# Reshaping a nanobody against Acetobacter YjgF

The target is the translation initiation inhibitor YjgF from Acetobacter.

Target sequence: MTQKQQADRALVKQHTPHLKHITGGFVLSGITAPHIKGLDMAEQCRAALEQGVELLAKQGHALHDVTHILCTVADAENFPSCFPVFRQFFPSISPTMTLMWLKDAPSSQPKIIFELVVQEEMLEAQEEDYAF

Starting nanobody: QVQLVESGGGLVQAGGTLKLSCAASGSVSNIYSMAWYRQAPGKQRELVASILPLDRTNYADSVKGRFTISKDNAENTLYLRMNSLKPEDTAVYYCKAEKFGFTELEDYWGQGTQVTVSS

Predicted complex (target, then binder):
């Protein structure tokens, strides 16, 4: 199996919505536009975040509760077209973001995939030990 | 947050070659793109070449085939190799980085390095 084939299989797994519990919160993974055919980067971004809003609501949360976003991008050149969408959905500064750029993604791959992290509290006796 | 320092400019004869460097330091994570711009006396600053994610490159029509943009990720350094230089290439050359700031790209600029091409 080539590196591309391994990456392709990982990408398919990433675009199926699922919830994972973590210490002090949860992660919603695999958030993409439900239908990608004919949609550009900004349209897929908007549809994915609309789905994210719905999934968060099922957990009793909203986008303003999101503390971190992992954003996997298969169309790096057009990523800046998402900024107006981000401003609409996150009108104030709130989450941190990690960007992953996918190389050689197949045309059937969503252009953008979100992982939304809600971590309400990280209780550790040694919080001071995390200093850089 | 990001500091950019250009070097490698100077005086060169037409037809000559120069290699510009731009060393990036500070908070260099989440850089979306890096680029070279130039500004000749009395003219607006113009894009010369850029590198986007996954090493996608773009060039101004006036420099295609003569200039090559590249980067060294280990050294956080951007390069511009300029071949077949013309007097029209005379300008101050600036390094630019665009850093992802969540809802927008934030621009960072170097101080510039002078390139002078004599006929």
């Amino acid at each position: 199996m080539t590196q591309k084939q391994q990456a392709d299989r990982a990408l398919v797994k990433q675009h199926t919505p699922h919830l994972k519990h973590i210490t002090g919160g949860f992660v919603l993974s695999g958030i993409t536009a439900p239908h990608i055919k004919g949609l550009d980067m900004a349209e897929q971004c908007r549809a994915a975040l609309e789905q994210g809003v719905e999934l968060l609501a099922k957990q009793g949360h909203a986008l303003h509760d999101v503390t971190h976003i992992l954003c996997t991008v298969a169309d790096a050149e057009n990523f800046p077209s998402c900024f107006p969408v981000f401003r609409q959905f996150f009108p104030s500064i709130s989450p941190t973001m990690t960007l992953m750029w996918l190389k050689d993604a197949p045309s059937s791959q969503p252009k953008i995939i979100f992982e939304l992290v809600v971590q309400e509290e990280m209780l550790e006796a040694q919080e001071e030990d995390y200093a850089f | 947050q990001v500091q950019l320092v250009e070097s490698g400019g100077g005086l060169v004869q037409a037809g000559g070659t120069l290699k510009l460097s731009c060393a990036a330091s500070g908070s260099v994570s989440n850089i979306y793109s890096m680029a070279w711009y130039r500004q000749a006396p009395g003219k607006q600053r113009e894009l010369v070449a850029s590198i986007l994610p996954l090493d996608r490159t773009n060039y101004a029509d006036s420099v295609k085939g003569r200039f090559t943009i590249s980067k060294d990720n280990a050294e956080n350094t951007l390069y511009l190799r300029m071949n077949s230089l013309k007097p029209e290439d005379t300008a101050v050359y600036y390094c630019k980085a665009e850093k992802f700031g969540f809802t927008e790209l934030e621009d960072y600029w170097g101080q510039g390095t002078q390139v002078t091409v004599s006929s």

Every structure and binding outcome here is a computed prediction; nothing has been measured.

## 1. Proline in place of Tyr32

Proline in place of the nanobody's Tyr32, in CDR1, is predicted to be an affinity-reducing change. The tyrosine hydrogen-bonds to the backbone of the target's Ala76 and Glu77 and rests against Pro80 and Trp101. Proline has neither the hydroxyl nor the reach, which probably explains why this candidate cannot be placed reliably.

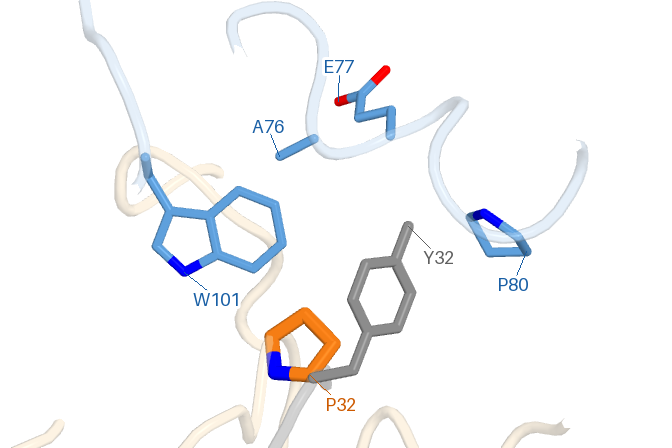
Proline (orange) in place of Tyr32 (gray), with the target's Ala76, Glu77, Pro80 and Trp101 in blue. Here and below, any dashes link polar atoms that lie close in one sampled model; the discussion ignores those that don't recur across predictions.

## 2. Phenylalanine in place of Pro53

With phenylalanine in place of Pro53, in CDR2, the nanobody is expected to bind far worse. The compact proline sits against the target's Ala76 and Trp101. A large aromatic ring may not fit there, though no dependable complex emerges to confirm a clash.

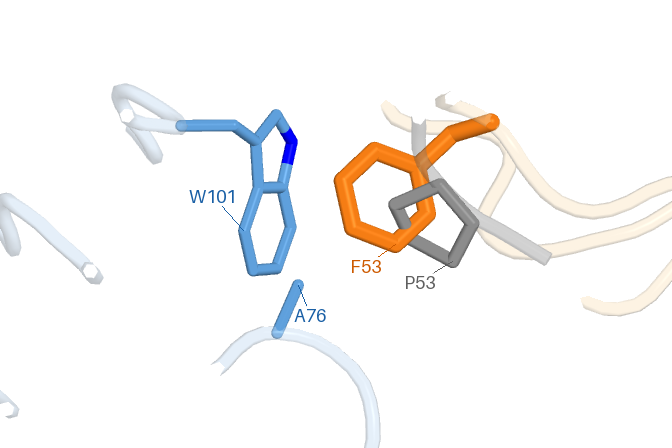
Phenylalanine in place of Pro53, with the target's Ala76 and Trp101.

## 3. Swaps at 32 and 105

After putting tryptophan in place of Tyr32 and tyrosine in place of CDR3's Leu105, predicted binding deteriorates. Tryptophan lacks the hydroxyl that suits the target's backbone, while tyrosine brings a polar group to where leucine meets the target's Phe83. Either could be costly, and the new contacts are uncertain.

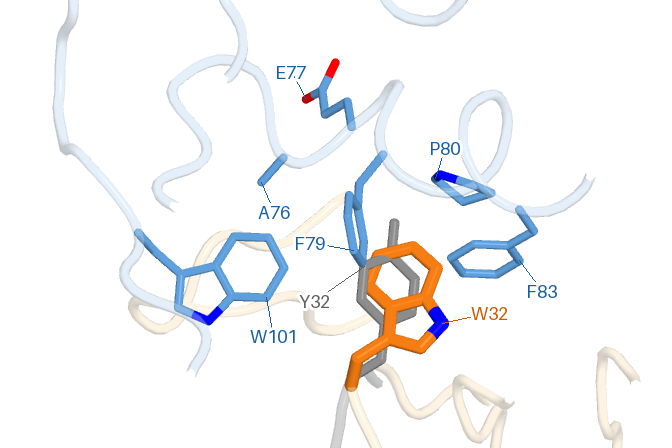
Tryptophan in place of Tyr32, with the target's Ala76, Glu77, Pro80 and Trp101.

## 4. Swaps at 104 and 105

Aspartate in place of Glu104 and valine in place of Leu105 make a worse binder, as modelled. Both shorten CDR3 side chains. Glu104 only grazes the target's Phe83 and Arg87, so I suspect valine's shorter reach toward Phe83, but the swaps are not separated and the candidate's placement is unreliable.

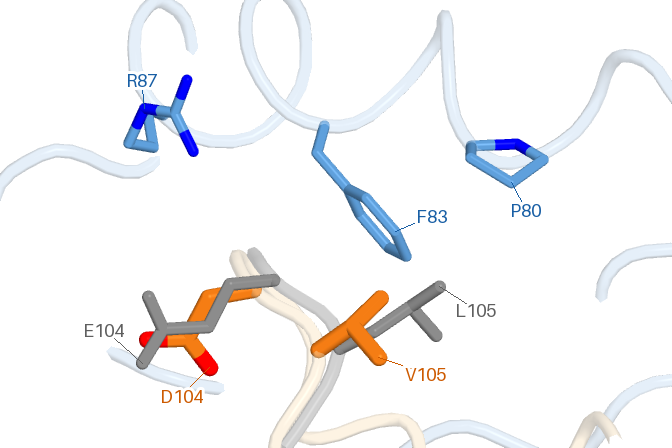
Valine in place of Leu105 and aspartate in place of Glu104, with the target's Pro80, Phe83 and Arg87.

## 5. Swaps at 32, 54 and 102

Methionine in place of Tyr32, isoleucine in place of Leu54 and tyrosine in place of Phe102 sharply reduce computed affinity. In the parent sequence, CDR2's Leu54 lies against the target's Trp101 and Lys103, and CDR3's Phe102 nestles among the target's Ile69, Phe90, Pro95 and Met97. A hydroxyl in that greasy pocket could compound the loss of Tyr32's hydrogen bonds, although there is no trustworthy complex to inspect.

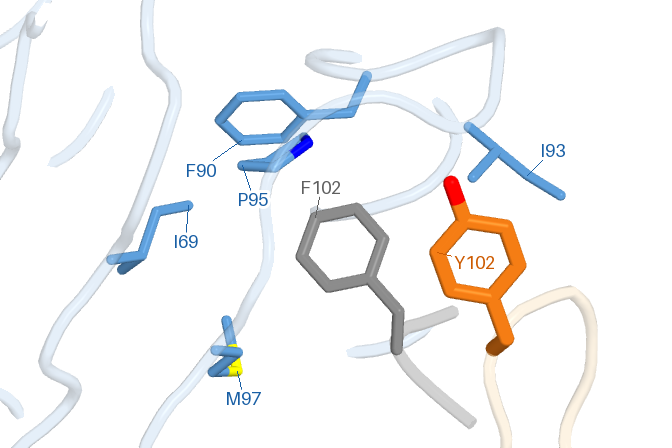
Tyrosine in place of Phe102, overlaid on the parent's pose, with the target's Ile69, Phe90, Ile93, Pro95 and Met97.

## 6. Swaps at 32 and 100

The candidate with methionine in place of Tyr32 and leucine in place of Phe100 is predicted to bind worse. Phe100, in CDR3, covers a hydrophobic patch formed by the target's Phe79, Phe83, Phe86, Met97 and Leu99. Leucine is smaller but keeps that character, whereas methionine cannot reproduce the tyrosine's hydrogen bonds. With the new geometry unsettled, neither swap can take the blame alone.

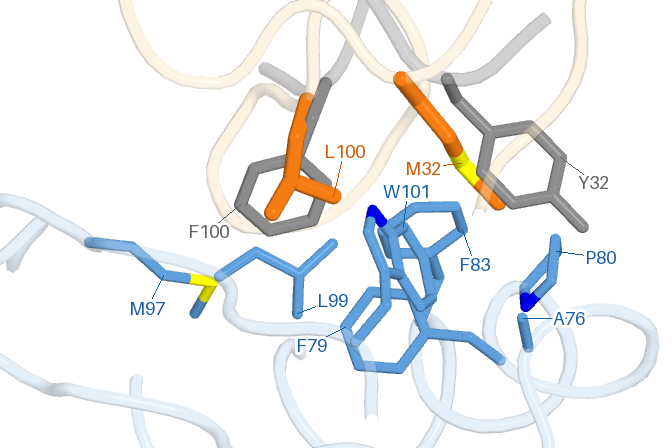
Leucine in place of Phe100 and methionine in place of Tyr32, with target residues including Ala76, Phe79, Phe83 and Trp101.

## 7. Swaps at 54 and 102

Modelled binding deteriorates badly with phenylalanine in place of Leu54 and tyrosine in place of Phe102. The first adds bulk by the target's Trp101 and Lys103, and no convincing arrangement results. Both candidates carrying Tyr102 suffer heavily, suggesting that its pocket dislikes a hydroxyl, but both also alter position 54.

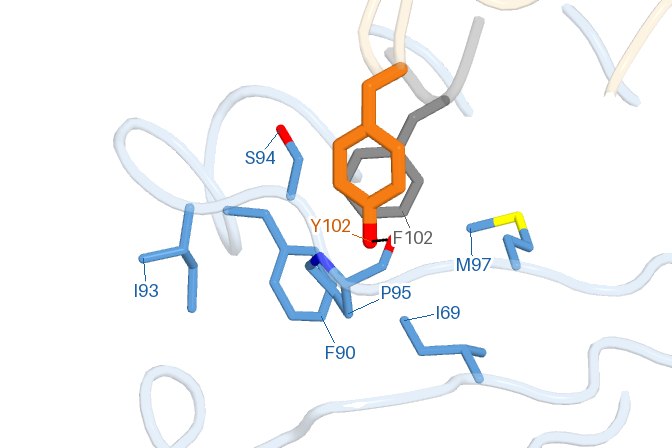
Tyrosine in place of Phe102, with the target's Ile69, Phe90, Pro95 and Met97.

## 8. Swaps at 53 and 104

Leucine in place of Pro53, lysine in place of Glu104: a far worse predicted binder. Leucine may crowd the target's Ala76 and Trp101, and lysine could put a positive charge near its Arg87. Both ideas rest on the parent's structure, since this candidate's is doubtful.

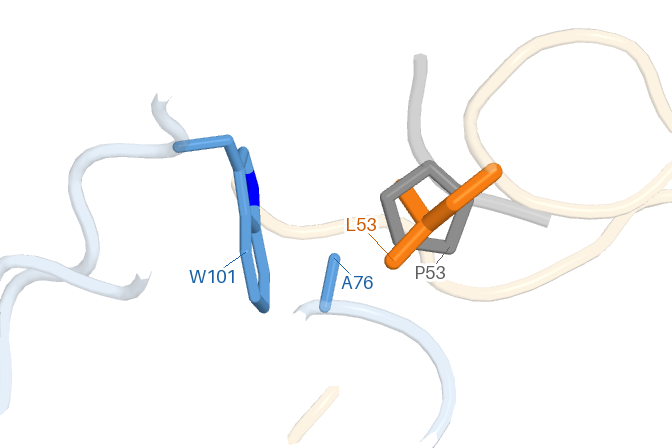
Leucine in place of Pro53, with the target's Ala76 and Trp101.

## 9. Arginine in place of Leu52

Arginine in place of Leu52, in CDR2, is computed to be about affinity-neutral. Leucine just brushes the target's Glu77, while arginine forms a salt bridge with it. The nanobody's Arg56 already pairs with that carboxylate, so another partner may add little. The starting design remains the parent sequence.

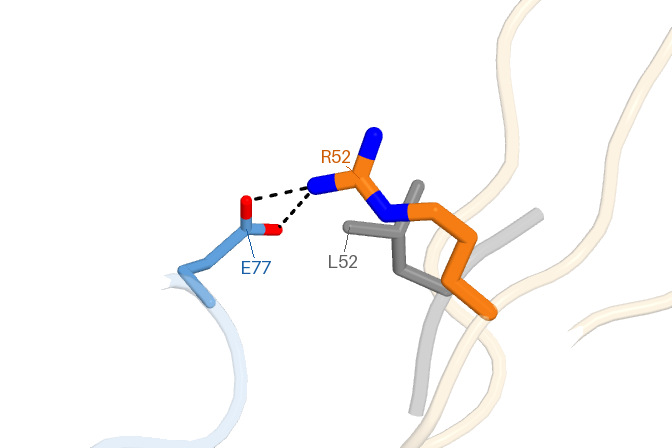
Arginine in place of Leu52, with the target's Glu77.

## 10. Phenylalanine in place of Leu105

With phenylalanine in place of Leu105, the nanobody is predicted to bind better. The ring keeps the contact with the target's Phe83 and also reaches Pro80, plausibly covering more of this nonpolar helix face. This candidate becomes the parent sequence.

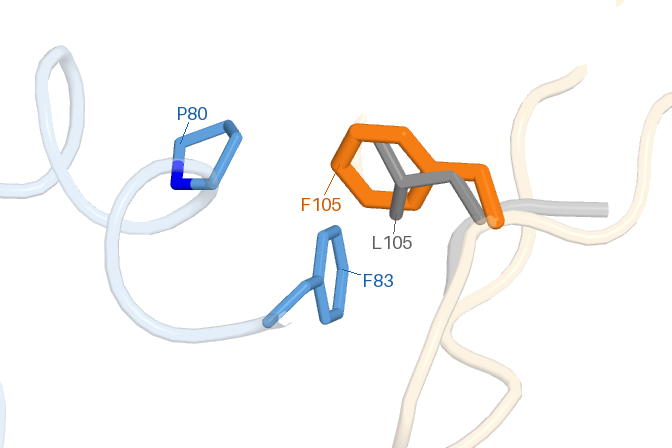
Phenylalanine in place of Leu105, with the target's Pro80 and Phe83.

## 11. Swaps at 30 and 105

Expected binding weakens with leucine in place of both Asn30 and Phe105. Asn30, in CDR1, hydrogen-bonds to the backbone of the target's Met97; leucine cannot, and finds no lasting contact. Leu105 still touches the target's Pro80 and Phe83, while the nanobody's Phe100 loses the target's Phe86. The missing hydrogen bond may matter, but this candidate also undoes the previous favorable swap.

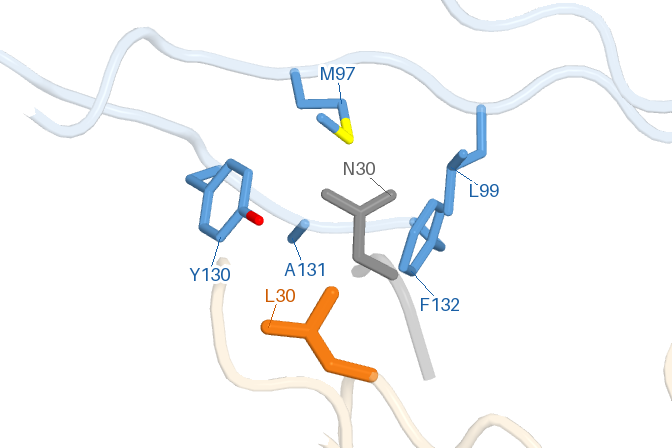
Leucine in place of Asn30, with the target's Met97, Leu99 and Tyr130.

## 12. Swaps at 100, 102 and 105

Tryptophan in place of Phe100, glutamate in place of Phe102 and tyrosine in place of Phe105 give a far worse binder by prediction. These CDR3 phenylalanines all meet hydrophobic target surface, and their replacements yield no credible complex. Burying a charge beside the target's Ile69 and Phe90 looks especially costly, though that swap is not isolated.

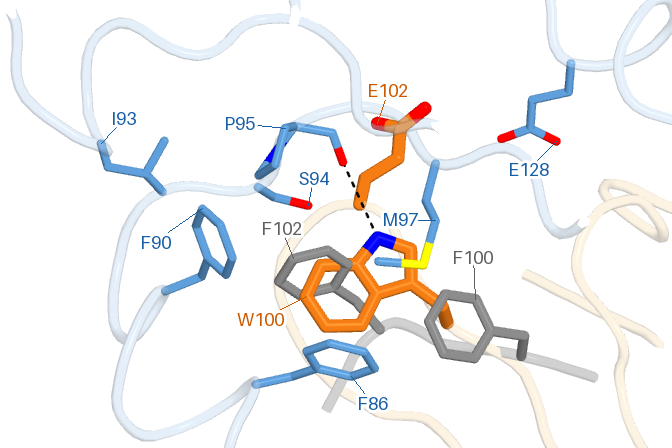
Tryptophan in place of Phe100 and glutamate in place of Phe102, with the target's Phe86, Phe90, Pro95 and Met97.

## 13. Swaps at 53 and 100

Valine in place of Pro53 together with leucine in place of Phe100 is predicted to enhance affinity. Val53 keeps the target's Trp101 but leaves Ala76. Leu100 retains the target's Phe79 and Phe83, gives up Phe86, Met97 and Leu99, and gains Trp101. The nanobody's Asn30 also loses its hydrogen bond.

These contacts do not readily explain the gain, and neither swap can be credited alone. Leu100 is evidently tolerable here, which casts suspicion on Met32 in candidate 6. Both swaps carry forward.

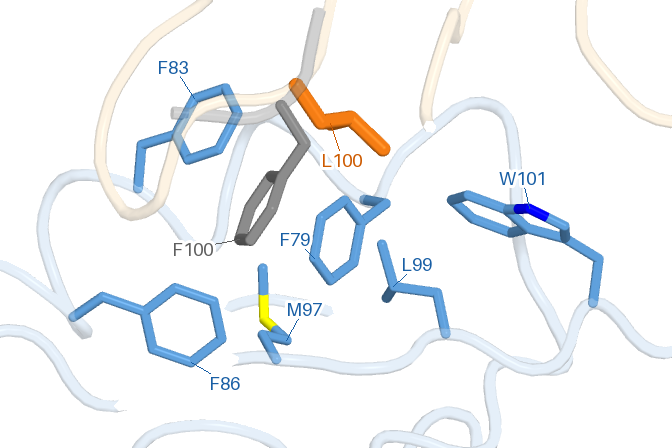
Leucine in place of Phe100, with the target's Phe79, Phe83, Phe86, Met97, Leu99 and Trp101.

## 14. Valine in place of Leu54

With valine in place of Leu54, the nanobody is expected to bind about the same. The shorter side chain trades the target's Trp101 and Lys103 for Ala76, while the nanobody's Asp55 gains a salt bridge to that lysine. The changes may cancel out, and the parent sequence keeps Leu54.

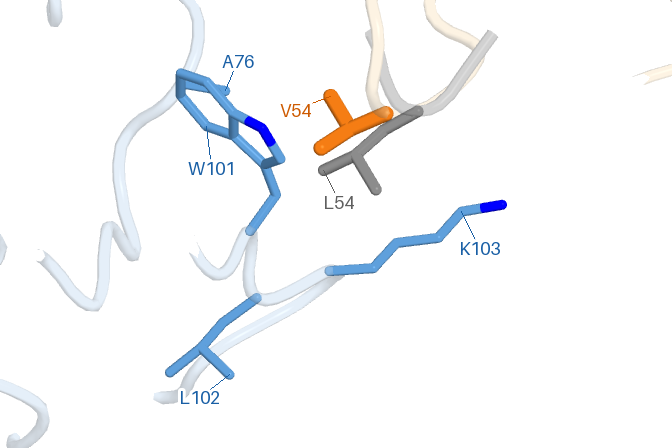
Valine in place of Leu54, with the target's Ala76, Trp101, Leu102 and Lys103.

## 15. Swaps at 58, 103 and 105

With lysine in place of Asn58, serine in place of Thr103 and leucine in place of Phe105, computed binding improves. Position 58, in CDR2, makes no persistent target contact either way. In CDR3, Ser103 keeps threonine's packing and backbone hydrogen bond with the target's Arg87, but touches Phe83 instead of Phe86. Leu105 holds the target's Pro80 and Phe83, as the ring did.

A smaller residue at 103 may let the loop settle more comfortably, but the contributions cannot be separated. All three swaps enter the parent sequence.

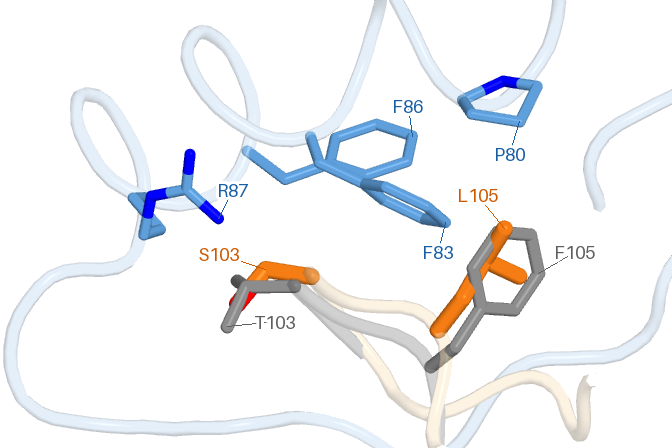
Serine in place of Thr103 and leucine in place of Phe105, with the target's Pro80, Phe83, Phe86 and Arg87.

## 16. Leucine in place of Ser103

Leucine in place of Ser103: a worse predicted binder. The backbone hydrogen bond to the target's Arg87 survives, but the side chain shifts from the target's Phe83 to Phe86, which loses its contact with the nanobody's Phe102. Extra bulk here seems to compete with the neighboring ring.

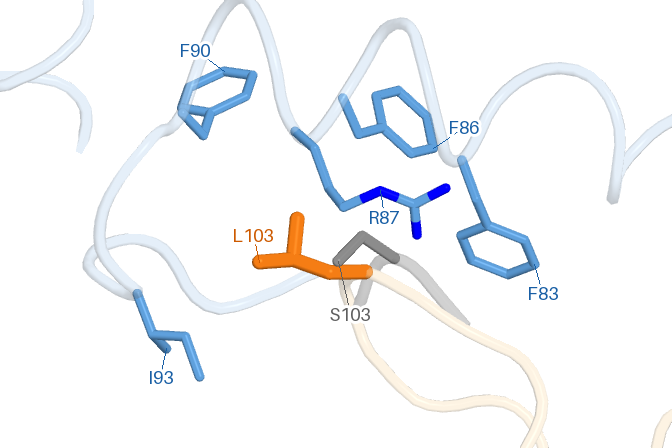
Leucine in place of Ser103, with the target's Phe83, Phe86, Arg87 and Phe90.

## 17. Swaps at 100 and 103

Phenylalanine in place of Leu100 and threonine in place of Ser103 greatly reduce modelled affinity. Phe100 picks up the target's Phe83 and Met97 but drops Trp101, Thr103 moves from the target's Phe83 to Phe86, and the nanobody's Leu105 loses the target's Pro80. Restoring both larger starting residues may unseat CDR3 in this background. The parent sequence stands.

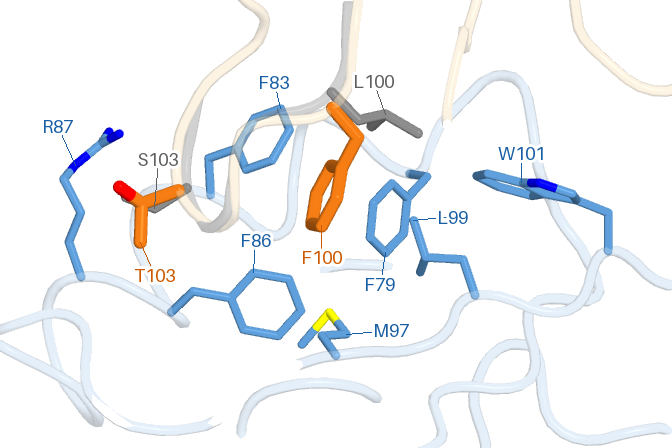
Phenylalanine in place of Leu100 and threonine in place of Ser103, with target residues including Phe79, Phe83, Phe86, Arg87 and Trp101.

## What the target asks of a binder

Candidate 15 is the best design overall: QVQLVESGGGLVQAGGTLKLSCAASGSVSNIYSMAWYRQAPGKQRELVASILVLDRTKYADSVKGRFTISKDNAENTLYLRMNSLKPEDTAVYYCKAEKLGFSELEDYWGQGTQVTVSS

It differs from the start by Val53, Lys58, Leu100 and Ser103, and is predicted to bind far better, with a confidently modelled interface.

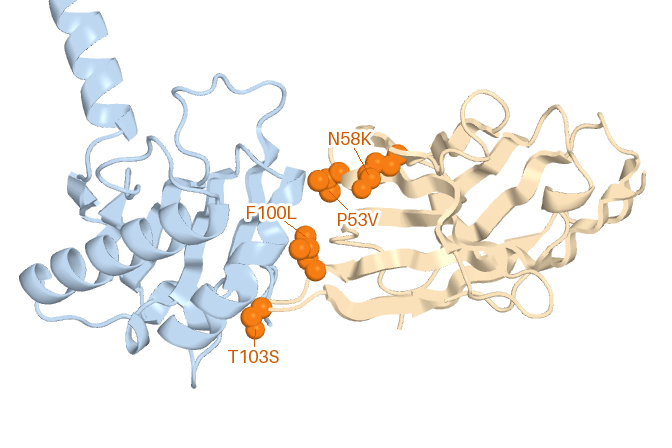
The final complex, with the target pale blue, the nanobody pale orange and side chains that differ from the start as orange spheres.

The predictions favor a largely hydrophobic CDR3 whose fit seems to matter more than its bulk. Leu100 meets the target's Phe79, Leu99 and Trp101, and Phe102 fills the target pocket lined by Ile69, Phe86, Phe90, Ser94, Pro95 and Met97. Position 103 does best with a small serine, its backbone bonded to the target's Arg87. Position 105 suits a nonpolar side chain over the target's Pro80 and Phe83: phenylalanine wins as a lone swap, although the best design carries leucine.

Outside CDR3, they favor keeping Tyr32, bonded to the target's backbone at Ala76 and Glu77, with a compact residue at 53 and an aliphatic one at 54 near the target's Trp101. Arg56 pairs with the target's Glu77, and Asn30 now hydrogen-bonds to the target's Tyr130.

An extra salt bridge from position 52 brings no clear predicted gain. The predictions argue against replacing Tyr32, placing bulky residues at 53 or 103, or adding polarity or charge at 102, though the evidence at 102 comes entirely from combined swaps.